Mutating a minibinder against a cystatin domain-containing protein

The target is a cystatin domain-containing protein from Laurasiatheria. Its site spans a long helix, neighboring strands and nearby loops.

Target sequence: SLCPLWTLPWAMLLLLLGSQLLVTPGSRSEEEAENKYQNAMRSYFLGTVEYALHIFNLQSNDTRAYRLVRILNSRRELKNTMAFSMELQLRRTRCGKFDDDIDNCPFQESSGQNNIITCFFIISTEPWKTEFELWNKTCLEGHLHGSVG

The starting binder has 64 residues and cannot be confidently placed on the target.

Starting sequence: KEKAEFEFDLEEYLAVRRRVRRKVAAALAASGGSSASGSSLSRAGLRALYLKVLTQDFMEILRS

Co-folded model of the target and the binder:
Amino acid sequence: SLCPLWTLPWAMLLLLLGSQLLVTPGSRSEEEAENKYQNAMRSYFLGTVEYALHIFNLQSNDTRAYRLVRILNSRRELKNTMAFSMELQLRRTRCGKFDDDIDNCPFQESSGQNNIITCFFIISTEPWKTEFELWNKTCLEGHLHGSVG
Amino acid sequence: KEKAEFEFDLEEYLAVRRRVRRKVAAALAASGGSSASGSSLSRAGLRALYLKVLTQDFMEILRS
Repeated sequence: SLCPLWTLPWAMLLLLLGSQLLVTPGSRSEEEAENKYQNAMRSYFLGTVEYALHIFNLQSNDTRAYRLVRILNSRRELKNTMAFSMELQLRRTRCGKFDDDIDNCPFQESSGQNNIITCFFIISTEPWKTEFELWNKTCLEGHLHGSVG
Repeated sequence: KEKAEFEFDLEEYLAVRRRVRRKVAAALAASGGSSASGSSLSRAGLRALYLKVLTQDFMEILRS
């Protein structure tokens, strides 16, 4: 009535394999998928930020380029669409808005209070097609518009 | 009550941007072939390549 010791190793292996499958499909694979989803959303959001900066400088009446100094209130607007909202704080630089590399361009001196502008954007994207669409842009000079939610 | 779904500080954003710009430059050099000097995409084309590389960069990190 004693089971052979050989069946115990096989039972342990089956239990371990079963535990791996049960634990993995329910918790590990779901967590892994959620992490990939969140990182994809982060990359798509960064793309919308780049598009927002491009559109701001393109539409600006200022000949100078603005650079991003702060990202505020970033979120995905709807669960079933790829649309993001963000508030971007931008600062005027010493370079022209059509220069090739504004990332290293020095900011203008802060003697003028109008060197900073804060813009709220809503942008939809199909990043696999590298397509972006501006849904809303609202900008205020030197003012962070977020006191009322 | 404020509902920031993702948070990036400026330094994190700039680090990602610098990394992606290096990848874009490398991709342009590799695809430029024999006439790489003086070859340039339009501004819209460069933006599209940058956004594609940015998206691929995050997906590659997830896979590794």

Every structure here, and every gain, loss or lack of change, is computed rather than measured. Mutations are always in the binder, and each mutant is built on and compared with the running best, initially the starting design.

1. Problem: What does tyrosine in place of Leu54 do, at a second-helix position with no established contacts? Solution: It is predicted to stabilize the complex and becomes the running best. The binder now has a defined pose, with its Tyr54 against target Glu50. The broad ring probably offers more packing surface than leucine, while its hydroxyl suits polar surroundings.

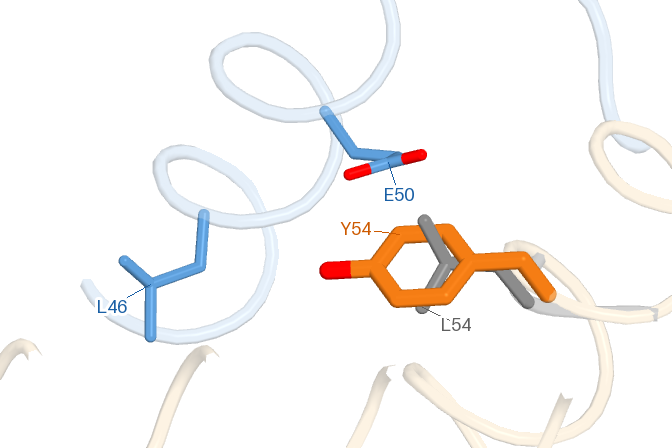
Tyrosine (orange) in place of Leu54 (gray) near target Leu46 and Glu50 (blue), with the old binder laid onto the new pose. The close-ups each come from a single predicted structure, whose polar contacts are dashed; a bond that most other predictions lack is treated as absent in the text.

2. Problem: Binder Tyr13, in the first helix, lies against target Val49, Glu50 and Leu68 and hydrogen-bonds to Glu50. What about lysine in place of Tyr13? Solution: This is predicted to destabilize the complex greatly and is dropped. No reliable pose remains. Lysine could pair with glutamate, but probably cannot replace a ring that both covers hydrophobic residues and donates a hydrogen bond.

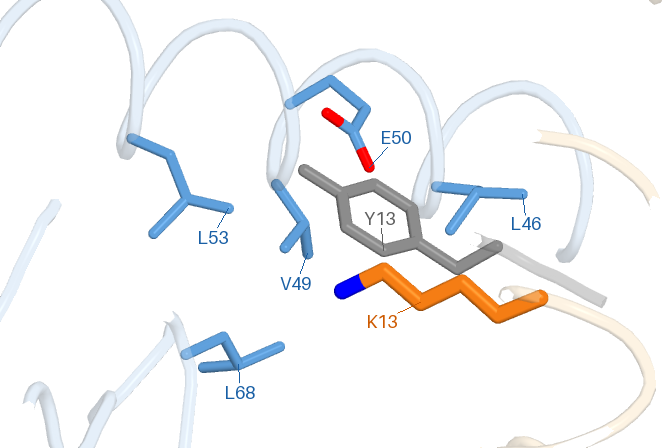
Lysine in place of Tyr13, near target Val49, Glu50 and Leu68.

3. Problem: What follows from glutamate in place of Leu14, leucine in place of Arg47 and leucine in place of Tyr54? The old residues touch target Asp103, Phe98 and Glu50, respectively. Solution: The trio is predicted to destabilize the complex and is set aside. In a shifted pose, binder Glu14 has no lasting contact, Leu47 meets target Glu50, Tyr51 and His54, and binder Leu54 meets target Ser43. Undoing the earlier tyrosine gain may contribute.

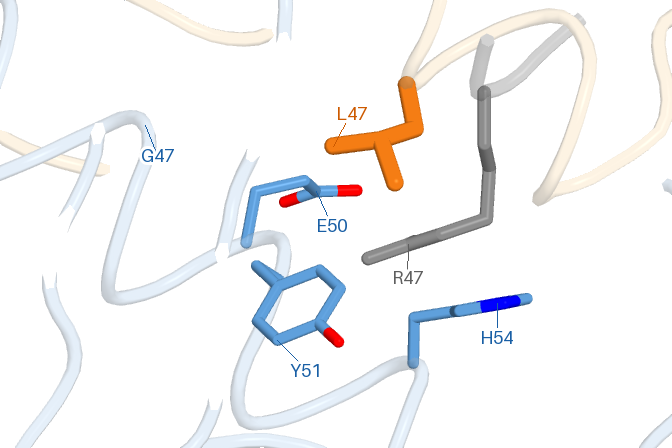
Leucine in place of Arg47 near target Glu50, Tyr51 and His54, with the old binder laid onto the new pose.

4. Problem: Binder Lys1 grazes target Leu72, and binder Leu14 rests on target Asp103. How do glutamine in place of Lys1 and glutamate in place of Leu14 fare? Solution: They are predicted to destabilize the complex severely, and neither is kept. The binder's placement becomes uncertain. Repulsion between the new glutamate and target Asp103 is plausible and would also fit mutant 3, though neither mutant isolates it.

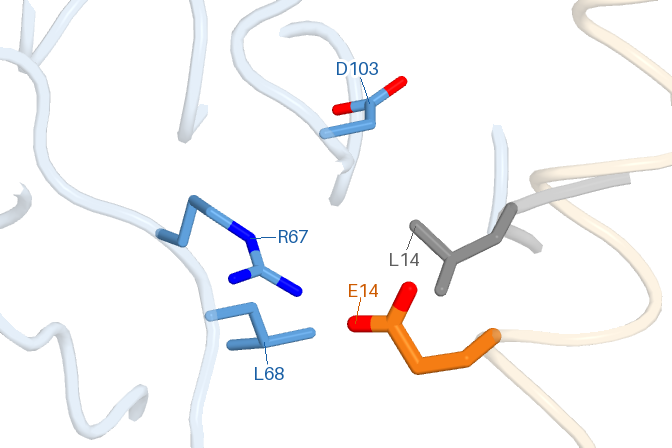
Glutamate in place of Leu14, near target Arg67, Leu68 and Asp103.

5. Problem: What about tryptophan in place of Glu5, leucine in place of Phe6 and leucine in place of Phe58? In the binder's opening loop, Glu5 hydrogen-bonds to target Ser74 and Arg76, while Phe6 nestles among target Met41, Arg42, Phe45, Arg75, Arg76 and Phe84. Binder Phe58 touches target Ser43, Leu46 and Gly47. Solution: Predicted to destabilize the complex, this mutant is discarded. The tryptophan reaches target Met41 and Phe84, but binder Leu6 only brushes target Ser74, and Leu58 retains just target Ser43. The leucines probably fill less space than the rings did.

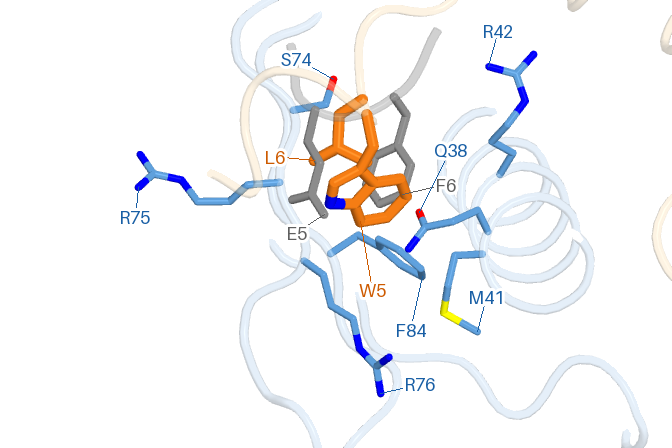
Leucine in place of Phe6 and tryptophan in place of Glu5, near target Met41, Ser74 and Phe84.

6. Problem: Binder Phe6 occupies that pocket, Arg17 forms salt bridges with target Glu50 and Asp103, and binder Lys52 skims target Thr130. What happens with tyrosine in place of Phe6, histidine in place of Arg17 and aspartate in place of Lys52? Solution: The combination is predicted to destabilize the complex greatly and is rejected. No dependable pose emerges. Short, mostly neutral histidine probably cannot sustain the bridges, though the other mutations may share the blame.

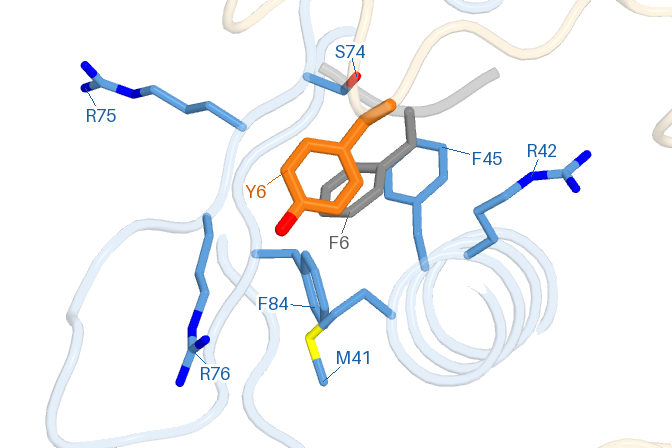
Tyrosine in place of Phe6, near target Met41, Phe45 and Phe84.

7. Problem: What comes of tyrosine in place of Arg17, tyrosine in place of Arg21 and glutamine in place of Leu62? Between them the arginines pair with target Glu50, Asp101 and Asp103, while the leucine touches target Ser43. Solution: The running best stands, as this mutant is predicted to destabilize the complex sharply. It has no clear pose, possibly because it withdraws positive charge from an acidic patch.

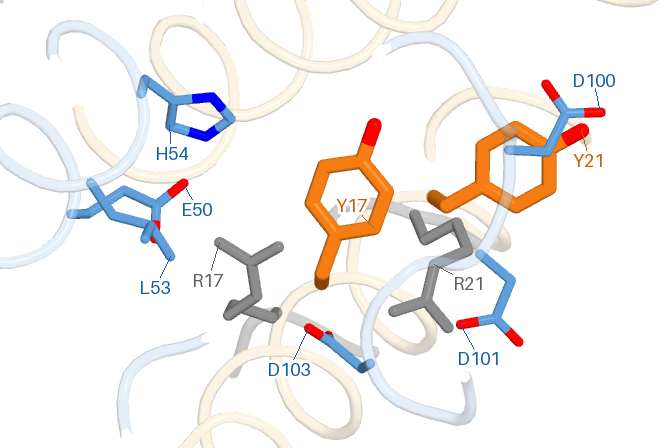
Tyrosines in place of Arg17 and Arg21 near target Glu50, Asp101 and Asp103, with the mutant laid onto the earlier pose.

8. Problem: Binder Phe6 fills its pocket, Arg21 bridges to target Asp101 and Asp103, and binder Tyr50 leans on target His54. How do tyrosine in place of Phe6, tyrosine in place of Arg21 and phenylalanine in place of Tyr50 fare? Solution: They are predicted to destabilize the complex and are dropped. The pose moves, with binder Tyr6 losing target Arg42 and Phe45, binder Tyr21 lacking a steady partner, and Phe50 meeting target Glu50. The lost salt bridges or a poorly accommodated hydroxyl could be responsible.

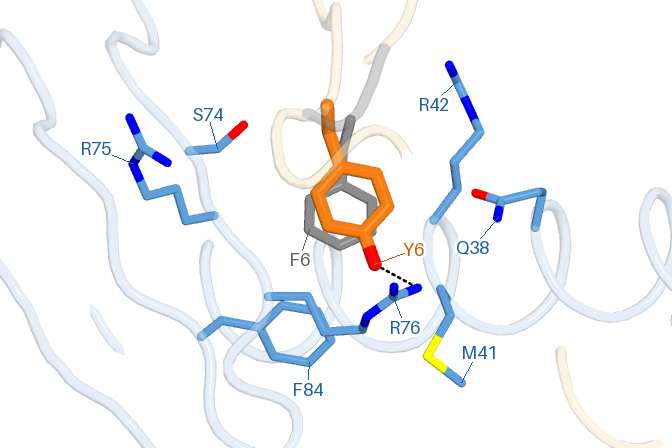
Tyrosine in place of Phe6, near target Met41, Ser74 and Phe84.

9. Problem: Binder Glu2 only just reaches target Leu72. What does methionine in place of Glu2 do? Solution: It is predicted to destabilize the complex and is not kept. Methionine finds no regular contact, while binder Glu5 loses a hydrogen bond to target Ser74 and binder Arg21 loses its salt bridges. The local contacts do not explain these wider changes.

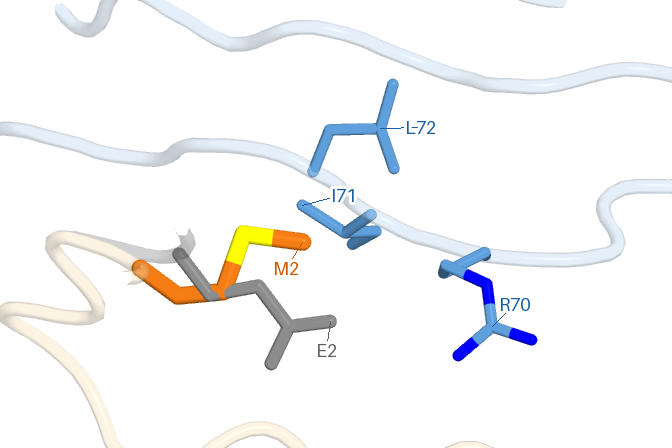
Methionine in place of Glu2, near target Arg70, Ile71 and Leu72.

10. Problem: What about valine in place of Phe8, lysine in place of Arg17 and serine in place of Thr55? The phenylalanine contacts target Leu46, Leu68 and Ile71, the arginine bridges target Glu50 and Asp103, and the threonine touches target Thr130 and Phe132. Solution: Together they are predicted to stabilize the complex, and all carry forward. In a shifted pose, valine sits against target Phe45 and Leu46, lysine preserves both bridges, and serine hydrogen-bonds to the backbone of target Pro127. Binder Leu10 also gains target Leu68 and Val69. Smaller side chains may let the binder settle better, but no single mutation can be credited.

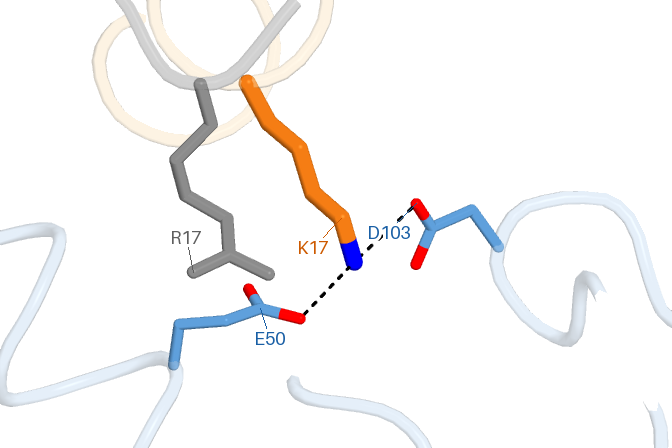
Lysine in place of Arg17 near target Glu50 and Asp103, with the old binder laid onto the new pose.

11. Problem: Binder Leu10 covers target Leu68 and Val69, binder Lys17 holds those bridges, and Ile61 touches target Ala40. What follows from glutamate in place of Leu10, isoleucine in place of Lys17 and glutamate in place of Ile61? Solution: This set is predicted to destabilize the complex greatly and is discarded. The binder can no longer be placed reliably, probably because charges now face hydrophobic surfaces and a hydrocarbon faces the acids.

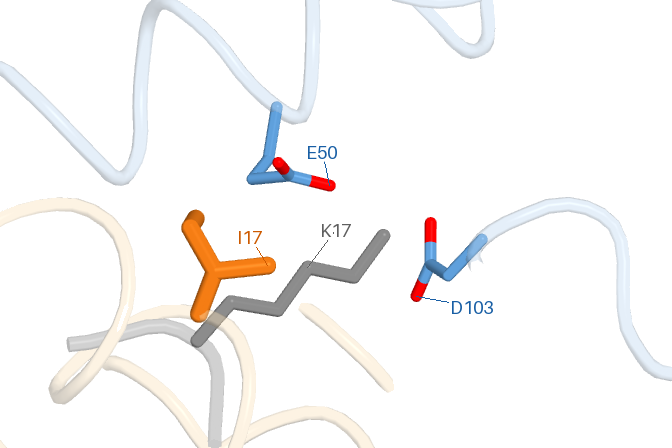
Isoleucine in place of Lys17, near target Glu50 and Asp103.

12. Problem: Binder Lys3 lies near target Arg75, while binder Lys1 and Ala44 have no consistent contacts. What happens with glutamine in place of Lys1, aspartate in place of Lys3 and aspartate in place of Ala44? Solution: The mutant is predicted to stabilize the complex and becomes the running best. None of the new residues steadily touches the target. Relief of repulsion from target Arg75 is a plausible, unisolated cause.

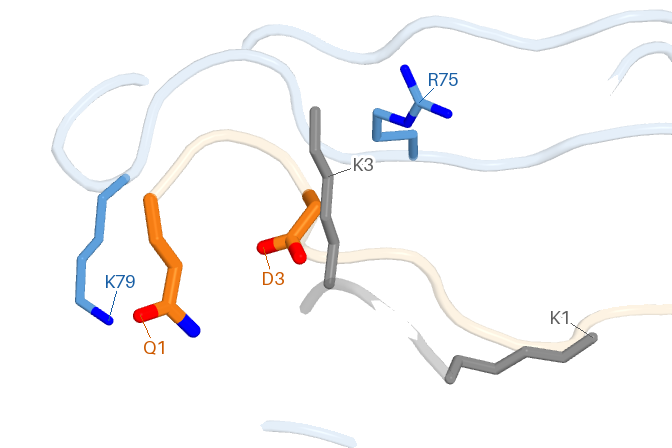
Aspartate in place of Lys3 and glutamine in place of Lys1, near target Arg75 and Lys79.

13. Problem: Binder Ala4 shares a backbone hydrogen bond with target Arg76. What does tryptophan in place of Ala4 do? Solution: It is predicted to leave stability about the same, so alanine stays. Tryptophan keeps the bond and adds packing against target Tyr37, Met41 and Arg76. Binder Arg21 loses its bridge to target Asp101, perhaps offsetting that gain.

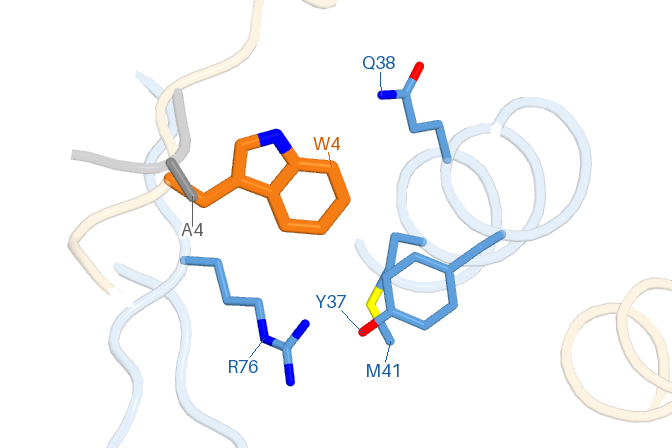
Tryptophan in place of Ala4, near target Tyr37, Met41 and Arg76.

14. Problem: How do valine in place of Phe6, methionine in place of Arg43 and leucine in place of Tyr54 fare? The phenylalanine sits by target Phe45 and Phe84, the arginine hydrogen-bonds to the backbone of target Phe98, and the tyrosine covers target Leu46, Gly47 and Glu50. Solution: Predicted to destabilize the complex severely, they are rejected. Valine stays in the pocket, methionine loses target Phe98, and leucine moves to target Ser43. Losing the tyrosine probably matters, given mutant 1, and a less well filled pocket may add to the cost.

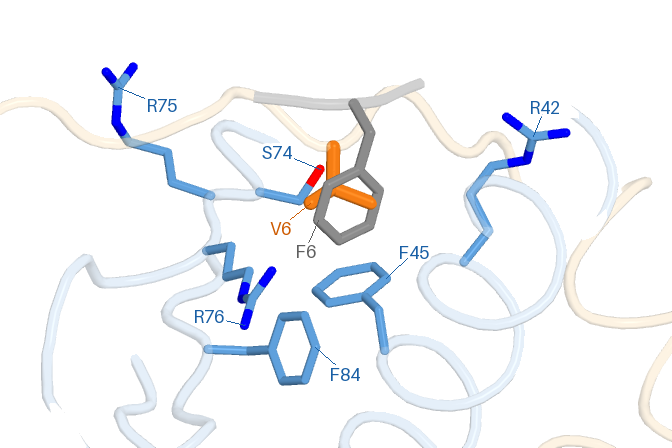
Valine in place of Phe6, near target Phe45, Ser74 and Phe84.

15. Problem: Binder Ala4 bonds to the backbone of target Arg76, and binder Glu5 forms a salt bridge with target Arg75. What about lysine in place of each? Solution: Predicted stability is essentially unchanged, and the running best stands. The backbone bond survives, and binder Lys5 still lies against target Arg75 without the bridge. This suggests that these side chains matter little, and cautions against explaining mutant 12 by charge alone.

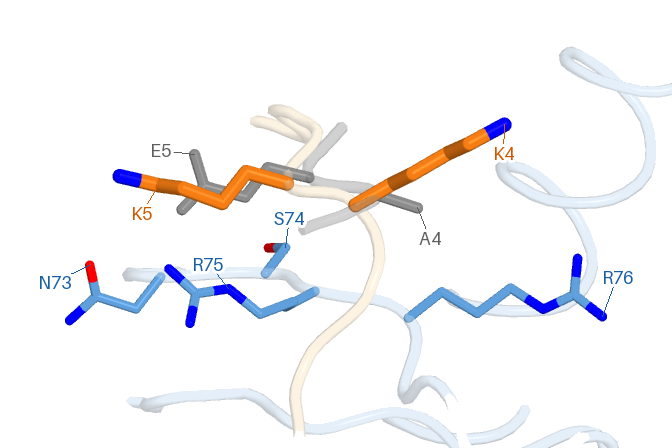
Lysines in place of Ala4 and Glu5, near target Arg75 and Arg76.

16. Problem: The backbone of binder Glu7 hydrogen-bonds to target Arg42, and binder Leu62 touches target Tyr37 and Ala40. What comes of aspartate in place of Glu7 and valine in place of Leu62? Solution: The pair is predicted to stabilize the complex and is carried forward. Aspartate retains the bond, and valine stays on target Tyr37. Binder Phe58 now reaches that tyrosine too, and binder Val8 gains target Ile71, so shorter side chains may help their neighbors pack.

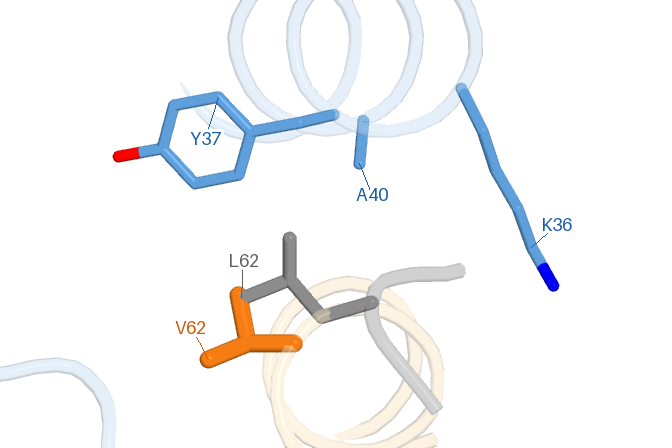
Valine in place of Leu62, near target Lys36, Tyr37 and Ala40.

17. Problem: Binder Glu12 forms a salt bridge with target Arg42. What does arginine in place of Glu12 do? Solution: It is predicted to destabilize the complex greatly, so glutamate stays. Positive charges now face each other, and binder Ala4 and Phe6 lose their backbone pairing with target Arg76 and Ser74. Repulsion likely loosens the adjoining loop.

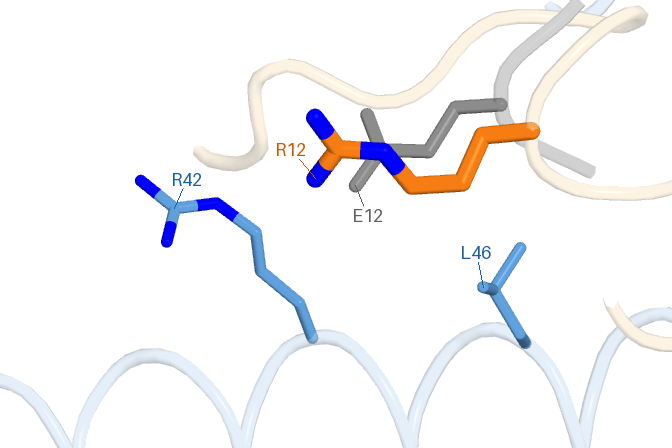
Arginine in place of Glu12, near target Arg42 and Leu46.

The overall best is mutant 16, which also carries the mutations of mutants 1, 10 and 12. It has a confidently modelled interface and is predicted to form a far more stable complex than the starting design.

Final sequence: QEDAEFDVDLEEYLAVKRRVRRKVAAALAASGGSSASGSSLSRDGLRALYLKVYSQDFMEIVRS

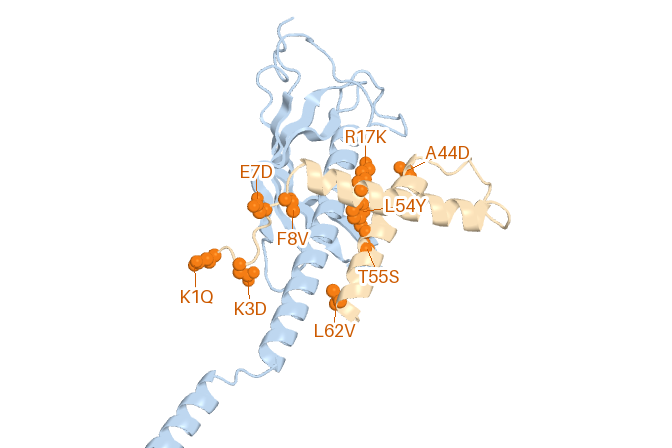
The final complex, with the target pale blue, the binder pale orange and side chains that differ from the start as orange spheres.

Against this target, the predictions favor aromatic anchors. Binder Phe6 fills the pocket around target Phe45 and Phe84, while binder Tyr13 and Tyr54 both cover target Leu46 and Glu50. Single mutations support the tyrosines, whereas the case for Phe6 rests on combined ones. Hydrophobic binder residues Val8, Leu10, Phe58, Ile61 and Val62 extend the packing, with compact side chains sufficient at positions 8 and 62.

The predictions also favor matched charges: an acid at binder position 12 opposite target Arg42, lysine or arginine at 17 opposite target Glu50 and Asp103, and probably arginine at 21. Binder positions 4 and 5 tolerate different side chains while the loop's backbone stays paired with the target strand. The changes to avoid are trading anchor rings for aliphatic or charged side chains, removing the positive charges that face the acidic patch, putting acids against hydrophobic surfaces, and setting like charges beside target Arg42 or Asp103.